The target is a DNA-binding protein from Candidatus Shapirobacteria, or possibly one domain of it. Its binding site spans strands, helices and loops, and mixes hydrophobic side chains with charged ones.

Target sequence: MIKPEKGIFFDGHIFDAHKFVSDIIRTADESIILIDNYIDDSVLTLFSKRNRNVRVTIFTKEISKQLSLDMDKYNTRYPLIKAIEFKHSHDRFLIIDNKEVYHFGASLKDLCKKWVAFSKFDKEAFNLLDKLEQL

The binder is a nanobody, which starts as: QVQLVESGGGLVQAGGSLRLSCAASGFTYKVWRMEWYRQAPGKEREGPIARIVEGHGTRYADSVKGRFTISRDNAKNTVYLQMNSLKPEDTAVYYCNVALPSSRIFYDDYWGQGTQVTVSA

Here is the predicted structure of the unmutated complex.
Amino acid sequence: MIKPEKGIFFDGHIFDAHKFVSDIIRTADESIILIDNYIDDSVLTLFSKRNRNVRVTIFTKEISKQLSLDMDKYNTRYPLIKAIEFKHSHDRFLIIDNKEVYHFGASLKDLCKKWVAFSKFDKEAFNLLDKLEQL
Amino acid sequence: QVQLVESGGGLVQAGGSLRLSCAASGFTYKVWRMEWYRQAPGKEREGPIARIVEGHGTRYADSVKGRFTISRDNAKNTVYLQMNSLKPEDTAVYYCNVALPSSRIFYDDYWGQGTQVTVSA
Repeated sequence: MIKPEKGIFFDGHIFDAHKFVSDIIRTADESIILIDNYIDDSVLTLFSKRNRNVRVTIFTKEISKQLSLDMDKYNTRYPLIKAIEFKHSHDRFLIIDNKEVYHFGASLKDLCKKWVAFSKFDKEAFNLLDKLEQL
Repeated sequence: QVQLVESGGGLVQAGGSLRLSCAASGFTYKVWRMEWYRQAPGKEREGPIARIVEGHGTRYADSVKGRFTISRDNAKNTVYLQMNSLKPEDTAVYYCNVALPSSRIFYDDYWGQGTQVTVSA
């Protein structure tokens, strides 16, 4: 079980970064929220690792035609993912069960391609869902 | 107050047919995707065995392909499962499933209580 609260993924460590994010996604029991302004199909595929009953919502700055098509394709085969246009954040956050917040220094689509720092915020996640429902 | 009510189950001889209905109420949203699942005695729930997605057509599990047909009536918010050439292995409780917006940020799955289908040899 991986428990680091912060770290750096270097380029060329593709397996470790993808495994870390996939492992986090597999721990979710109820919900996952991703805040990330750059979403492509590779990011959607990460969520196929979740349990079926886990709800997923992505907040992103723009829902392009391509993203809409990729979401529709994903949603025909897998448990539904909702996307919401959200322009209030420039950072990337992965929120698990409204309890654990992971911050990433780059978009999830780039985890295997660049140096990416991450850190975990446990206590600040409390009530995040309520704030997002209100925006 | 989303409600899904399955009906149309019963006892039928092998080779026979049944038509299941799932009537959905208690919401104002168009249902984008409707699915059928089943659970045989002593087994885990199997599914989706049939799926219909607005604008994307239908999909079936291999175990029912060619024998079962899913369809929908959007005006009535009802999904149907036509089951032909029934086998004793099809004996199960059949559940419909719909994912609907439950809040601004999530879809939730909604399930019916199920309808029993029993296929005698």

Numbering runs sequentially along each chain and follows no antibody scheme. At the start, the binder's CDR1 and CDR2 loops lie mainly against the target stretch from Asn75 to Leu80, while CDR3 reaches across the strands to the C-terminal helix. All structures and outcomes here come from computation, not from experiment. Each mutant is compared with the reference, meaning the best design so far.

## Mutant 1: position 108

What happens with histidine in place of Asp108 in the binder's CDR3?

Result: Predicted binding is far weaker. Asp108 forms a salt bridge with the target's Arg55, whereas the mutant cannot be placed reliably on the target. Histidine has no negative charge, so losing that pairing is the likely cause.

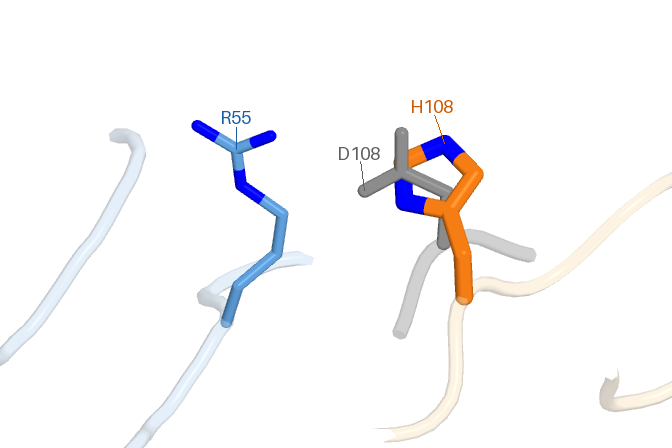
Histidine (orange) in place of Asp108 (gray), overlaid on the reference pose, with the target's Arg55 in blue. Throughout, dashed lines are the polar contacts of just the one model drawn; the text goes by what most predictions agree on, which may be fewer bonds.

## Mutant 2: position 106

How does the binder fare with leucine in place of Phe106 in CDR3?

Result: Predicted affinity decreases sharply. The phenylalanine ring rests against the target's Ser31, Ile33, Arg55, Thr57 and Leu129, and with leucine no dependable binding mode emerges. Leucine is hydrophobic too, but probably cannot cover this patch as a broad, flat ring does.

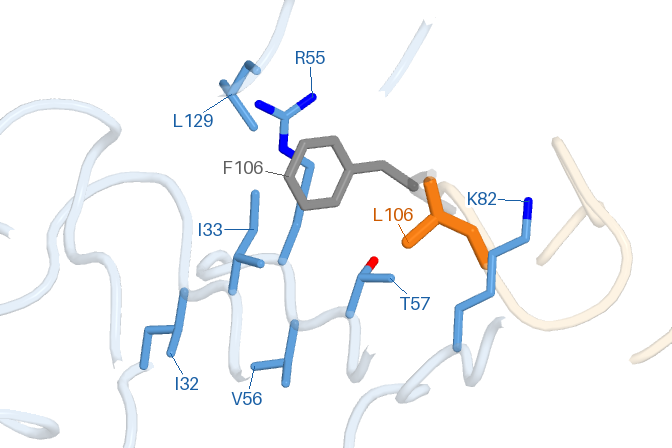
Leucine in place of Phe106, overlaid on the reference pose near target residues including Ile33, Arg55, Thr57 and Leu129.

## Mutant 3: position 51

What does glutamine in place of Arg51 do in CDR2?

Result: Predicted binding is stronger, and this mutant becomes the reference. Glutamine keeps the hydrogen bond that arginine makes to the backbone of the target's Thr76, and the binder's Arg59 gains a bond to the same backbone. Shedding a positive charge near the target's Arg77 may also ease repulsion.

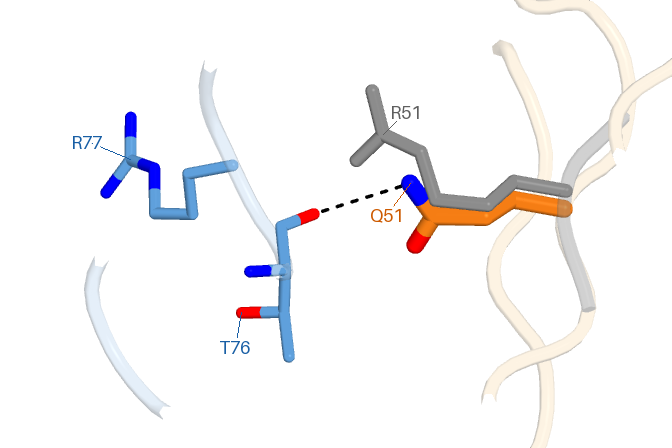
Glutamine in place of Arg51, beside the target's Thr76 and Arg77.

## Mutant 4: position 104

What follows from valine in place of Arg104 in CDR3?

Result: The mutation is strongly disfavored by the calculation. Both residues use their backbone to hydrogen-bond with the target's Lys82. Arginine also bonds to the backbone of the target's Glu133 and Leu135 and leans on Leu135. Valine, short and nonpolar, loses these links, which apparently help tether the loop to the target's C-terminus.

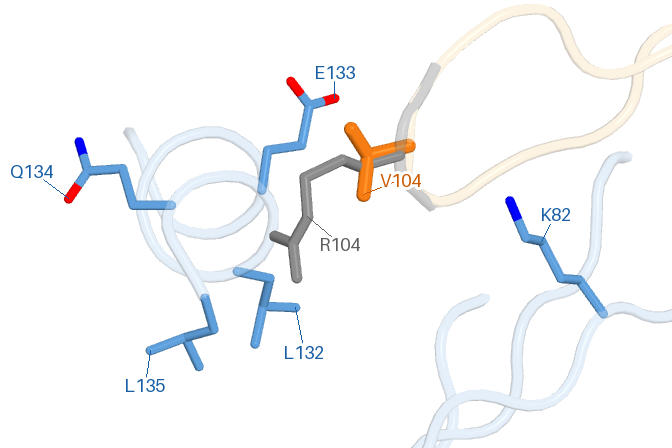
Valine in place of Arg104, with the target's Lys82 and Leu132 through Leu135.

## Mutant 5: position 106

How does glutamate in place of Phe106 affect the binder?

Result: Predicted binding is much weaker. The ring's contacts with the target's strands and Leu129 give way to an uncertain placement. Although the target's Arg55 is a potential partner for an acid, this mutant and the leucine one together suggest that the patch calls for a large aromatic surface.

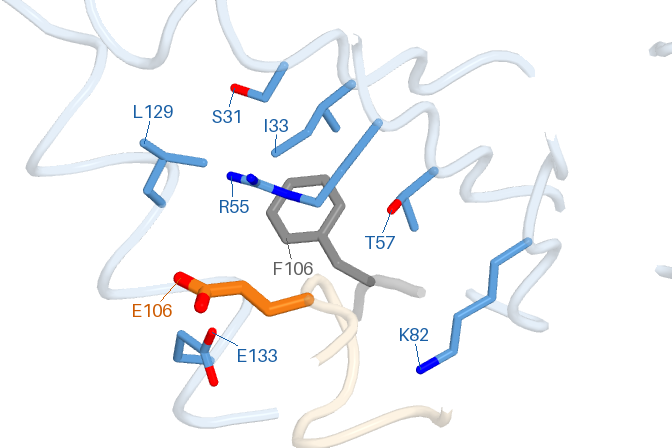
Glutamate in place of Phe106, among target residues including Ser31, Ile33, Arg55, Thr57 and Leu129.

## Mutant 6: position 105

And glutamate in place of Ile105, one step earlier in CDR3?

Result: There is a large decrease in predicted affinity. Ile105 hydrogen-bonds through its backbone to the target's Thr57 and nestles against Phe59, Leu129 and Glu133. The calculation finds no trustworthy arrangement for the mutant. Burying a carboxylate among hydrophobic residues, close to another glutamate, is probably costly.

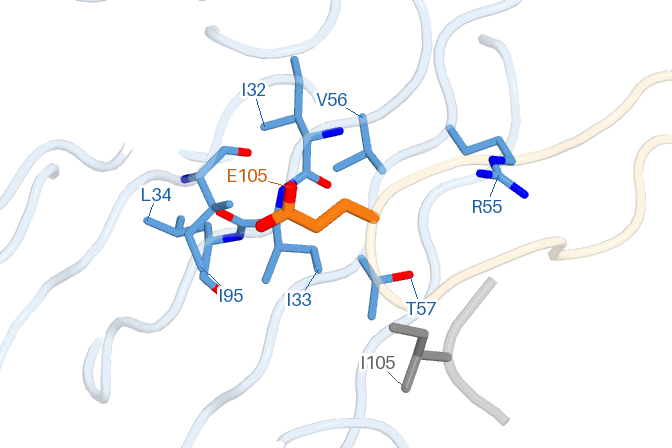
Glutamate in place of Ile105, overlaid on the reference pose with target residues including Ile33, Val56 and Thr57.

## Mutant 7: position 104

What is the effect of tryptophan in place of Arg104?

Result: Predicted binding is far weaker. Tryptophan keeps the backbone bond to the target's Lys82 and finds new contacts with Phe59 and Ile84, but gives up arginine's bonds to the C-terminus. Its binder neighbors also shift: Ile105 and Phe106 both lose the target's Leu129, and Ile105 loses Glu133. Taken with valine, this suggests that hydrophobic bulk cannot replace arginine's polar reach.

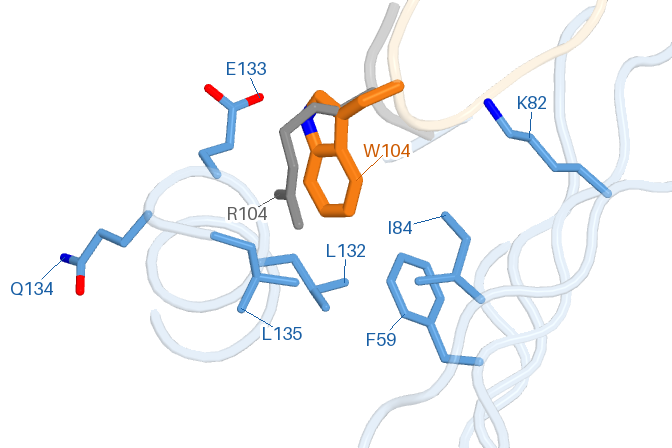
Tryptophan in place of Arg104, with target residues including Phe59, Lys82, Ile84 and Leu135.

## Mutant 8: position 100

Does threonine in place of Leu100 in CDR3 make a difference?

Result: The calculation heavily disfavors it. Leu100 has no consistent contact with the target, yet the mutant has no reliable bound position, so contacts do not explain the loss. Leucine may help hold CDR3 in shape.

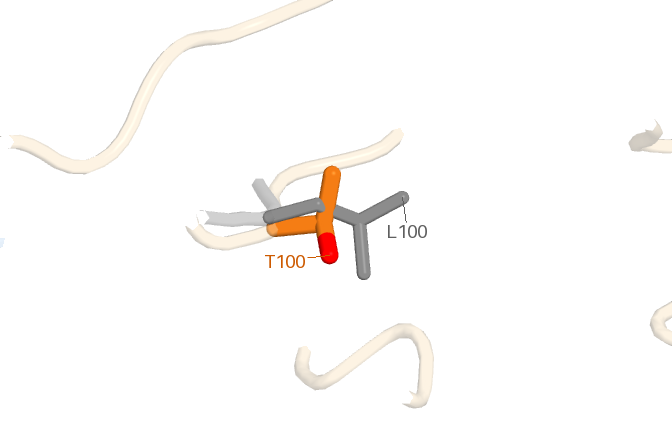
Threonine in place of Leu100, with no target residue near enough to show.

## Mutant 9: position 103

What comes of aspartate in place of Ser103 in CDR3?

Result: Predicted affinity is essentially unchanged, and serine stays. Either residue hydrogen-bonds to the target's Lys82 through its backbone, which may be why the swap is tolerated. The binder's Ile105 and Phe106 lose touch with the target's Leu129 at no evident cost.

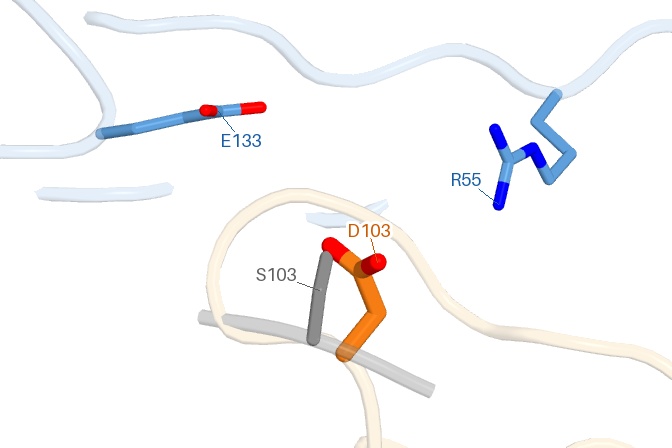
Aspartate in place of Ser103, with the target's Arg55 and Glu133.

## Mutant 10: position 99

How does the design respond to methionine in place of Ala99 in CDR3?

Result: Predicted affinity increases, and Met99 joins Gln51 in the reference. Alanine touches only the target's Leu80, while methionine reaches Pro79 as well. Its long, flexible side chain plausibly covers more of this nonpolar stretch of loop. Elsewhere, the binder's Arg104 gains a backbone hydrogen bond to the target's Glu133, and Ile105 loses contact with the target's Leu129.

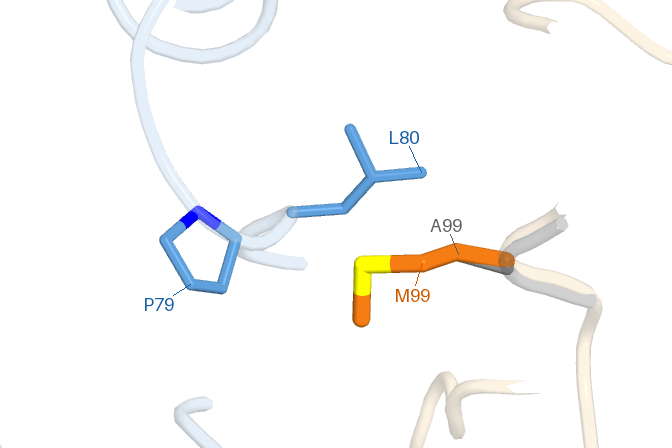
Methionine in place of Ala99, beside the target's Pro79 and Leu80.

## Mutant 11: position 103

What about proline in place of Ser103?

Result: Predicted binding is weaker. In the current reference, Ser103 hydrogen-bonds to the target's Glu133, whereas proline makes no lasting contact. The binder's Arg104 trades hydrogen bonds with the target's Glu133 and Leu135 for a salt bridge to Glu133, and packing shifts at binder positions 105, 106 and 108. Proline restricts the backbone and lacks an amide hydrogen, so it may distort the loop.

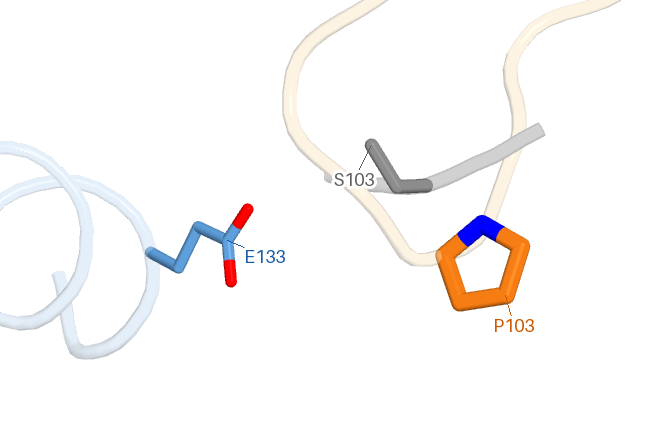
Proline in place of Ser103, near the target's Glu133.

## Mutant 12: position 99

How does isoleucine in place of Met99 compare?

Result: Predicted affinity decreases greatly. Isoleucine still touches the target's Leu80 but misses Pro79, and the binder's Tyr107 loses contact with the target's Ile81. Like alanine, isoleucine seems to lack the reach of methionine, and its branching next to the backbone may fit poorly.

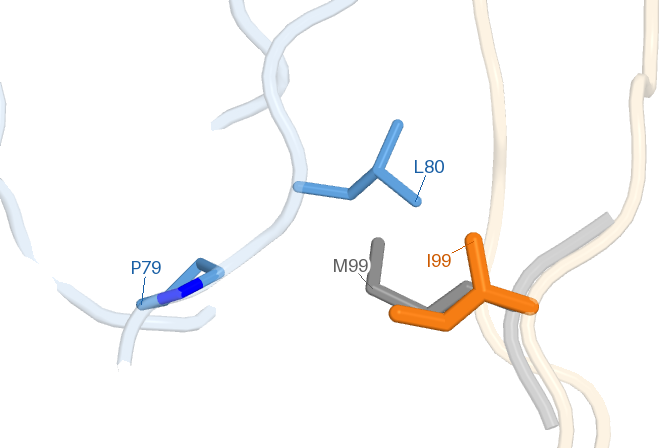
Isoleucine in place of Met99, beside the target's Pro79 and Leu80.

## Mutant 13: position 102

What changes with lysine in place of Ser102 in CDR3?

Result: This mutant is disfavored by the calculation. Serine only grazes the target's Arg55, while lysine lies against it and brings two positive charges together. That repulsion probably outweighs the gains elsewhere, where the binder's Arg104 bonds to the backbone of the target's Gln134 and Ile105 regains the target's Leu129.

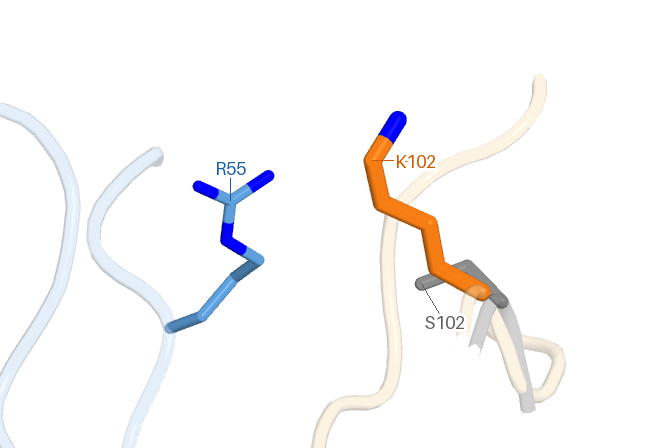
Lysine in place of Ser102, next to the target's Arg55.

## Mutant 14: position 103

Where does asparagine in place of Ser103 leave the design?

Result: Predicted binding is about the same, so the reference keeps serine. A backbone bond to the target's Lys82 replaces serine's hydrogen bond to Glu133. The binder's Arg104 loses its backbone bond to that glutamate, and Ile105 exchanges the target's Ile84 for Thr57. As with aspartate, a small polar residue appears to be easily accommodated.

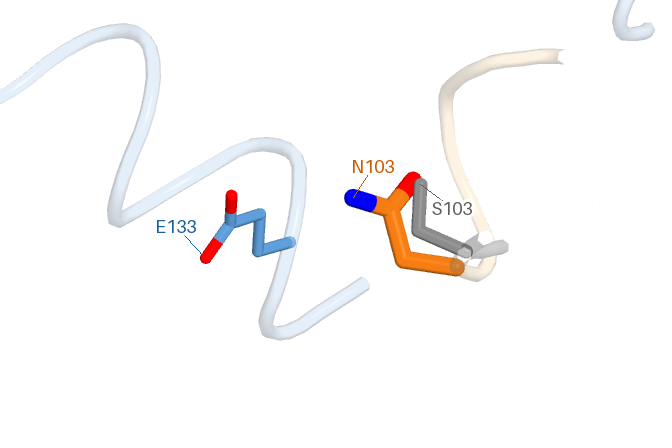
Asparagine in place of Ser103, near the target's Glu133.

## Mutant 15: position 109

What happens with glutamate in place of Asp109 in CDR3?

Result: The mutation is favored by the calculation and enters the reference. Both acids form a salt bridge with the target's Arg52, but glutamate's extra methylene may let the loop settle more comfortably while holding it. The binder's Phe106 gains contact with the target's Val56 and a backbone bond to Lys82, and Ile105 trades the target's Ile84 for Thr57. The binder's Ser103 and Arg104 give up hydrogen bonds to the target's Glu133.

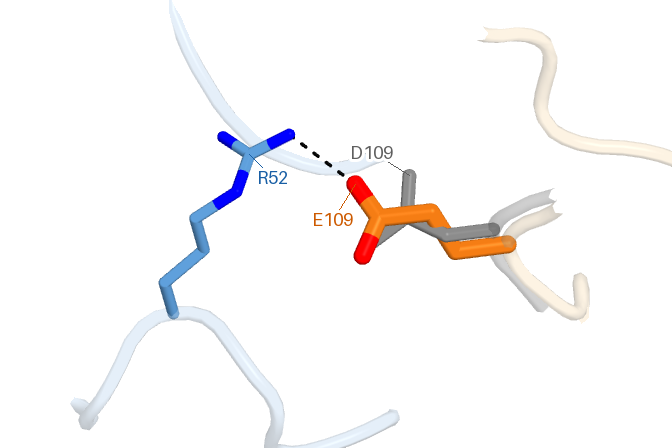
Glutamate in place of Asp109, with the target's Arg52.

## The final design

The best design overall has glutamine in place of Arg51, methionine in place of Ala99 and glutamate in place of Asp109. Its predicted binding is far stronger than that of the starting design, and its interface is modelled with confidence.

Final sequence: QVQLVESGGGLVQAGGSLRLSCAASGFTYKVWRMEWYRQAPGKEREGPIAQIVEGHGTRYADSVKGRFTISRDNAKNTVYLQMNSLKPEDTAVYYCNVMLPSSRIFYDEYWGQGTQVTVSA

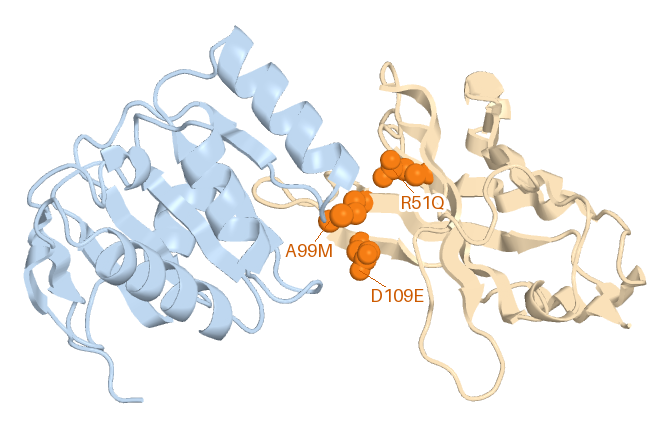
The whole final complex, with the target in pale blue, the binder in pale orange, and the side chains of Gln51, Met99 and Glu109 as orange spheres.

## What this target wants from a binder

The predictions favor a CDR3 with a hydrophobic center and charged anchors on either side. Ile105 lies against the target's Phe59 and C-terminal helix, and aromatic Phe106 covers the strands around Ile33 and Thr57. On one side, Arg104 reaches the target's C-terminal backbone. On the other, Asp108 and Glu109 pair with the target's Arg55 and Arg52, respectively.

Near the target's Pro79 and Leu80, the calculation prefers long, unbranched methionine at binder position 99, and near the target's Thr76 it prefers neutral, hydrogen-bonding glutamine at position 51. The binder's Trp32, Arg33, Tyr37 and Tyr107 also line the modelled interface, though no mutant tests them. Position 103 accepts serine, aspartate or asparagine.

The predictions argue against an acid at binder position 105 or 106, leucine at 106, hydrophobic replacements at 104, and loss of the negative charge at 108. They also disfavor isoleucine at 99, proline at 103 and a positive charge at 102, beside the target's Arg55. Finally, they favor keeping Leu100, a reminder that a residue can matter without steadily touching the target.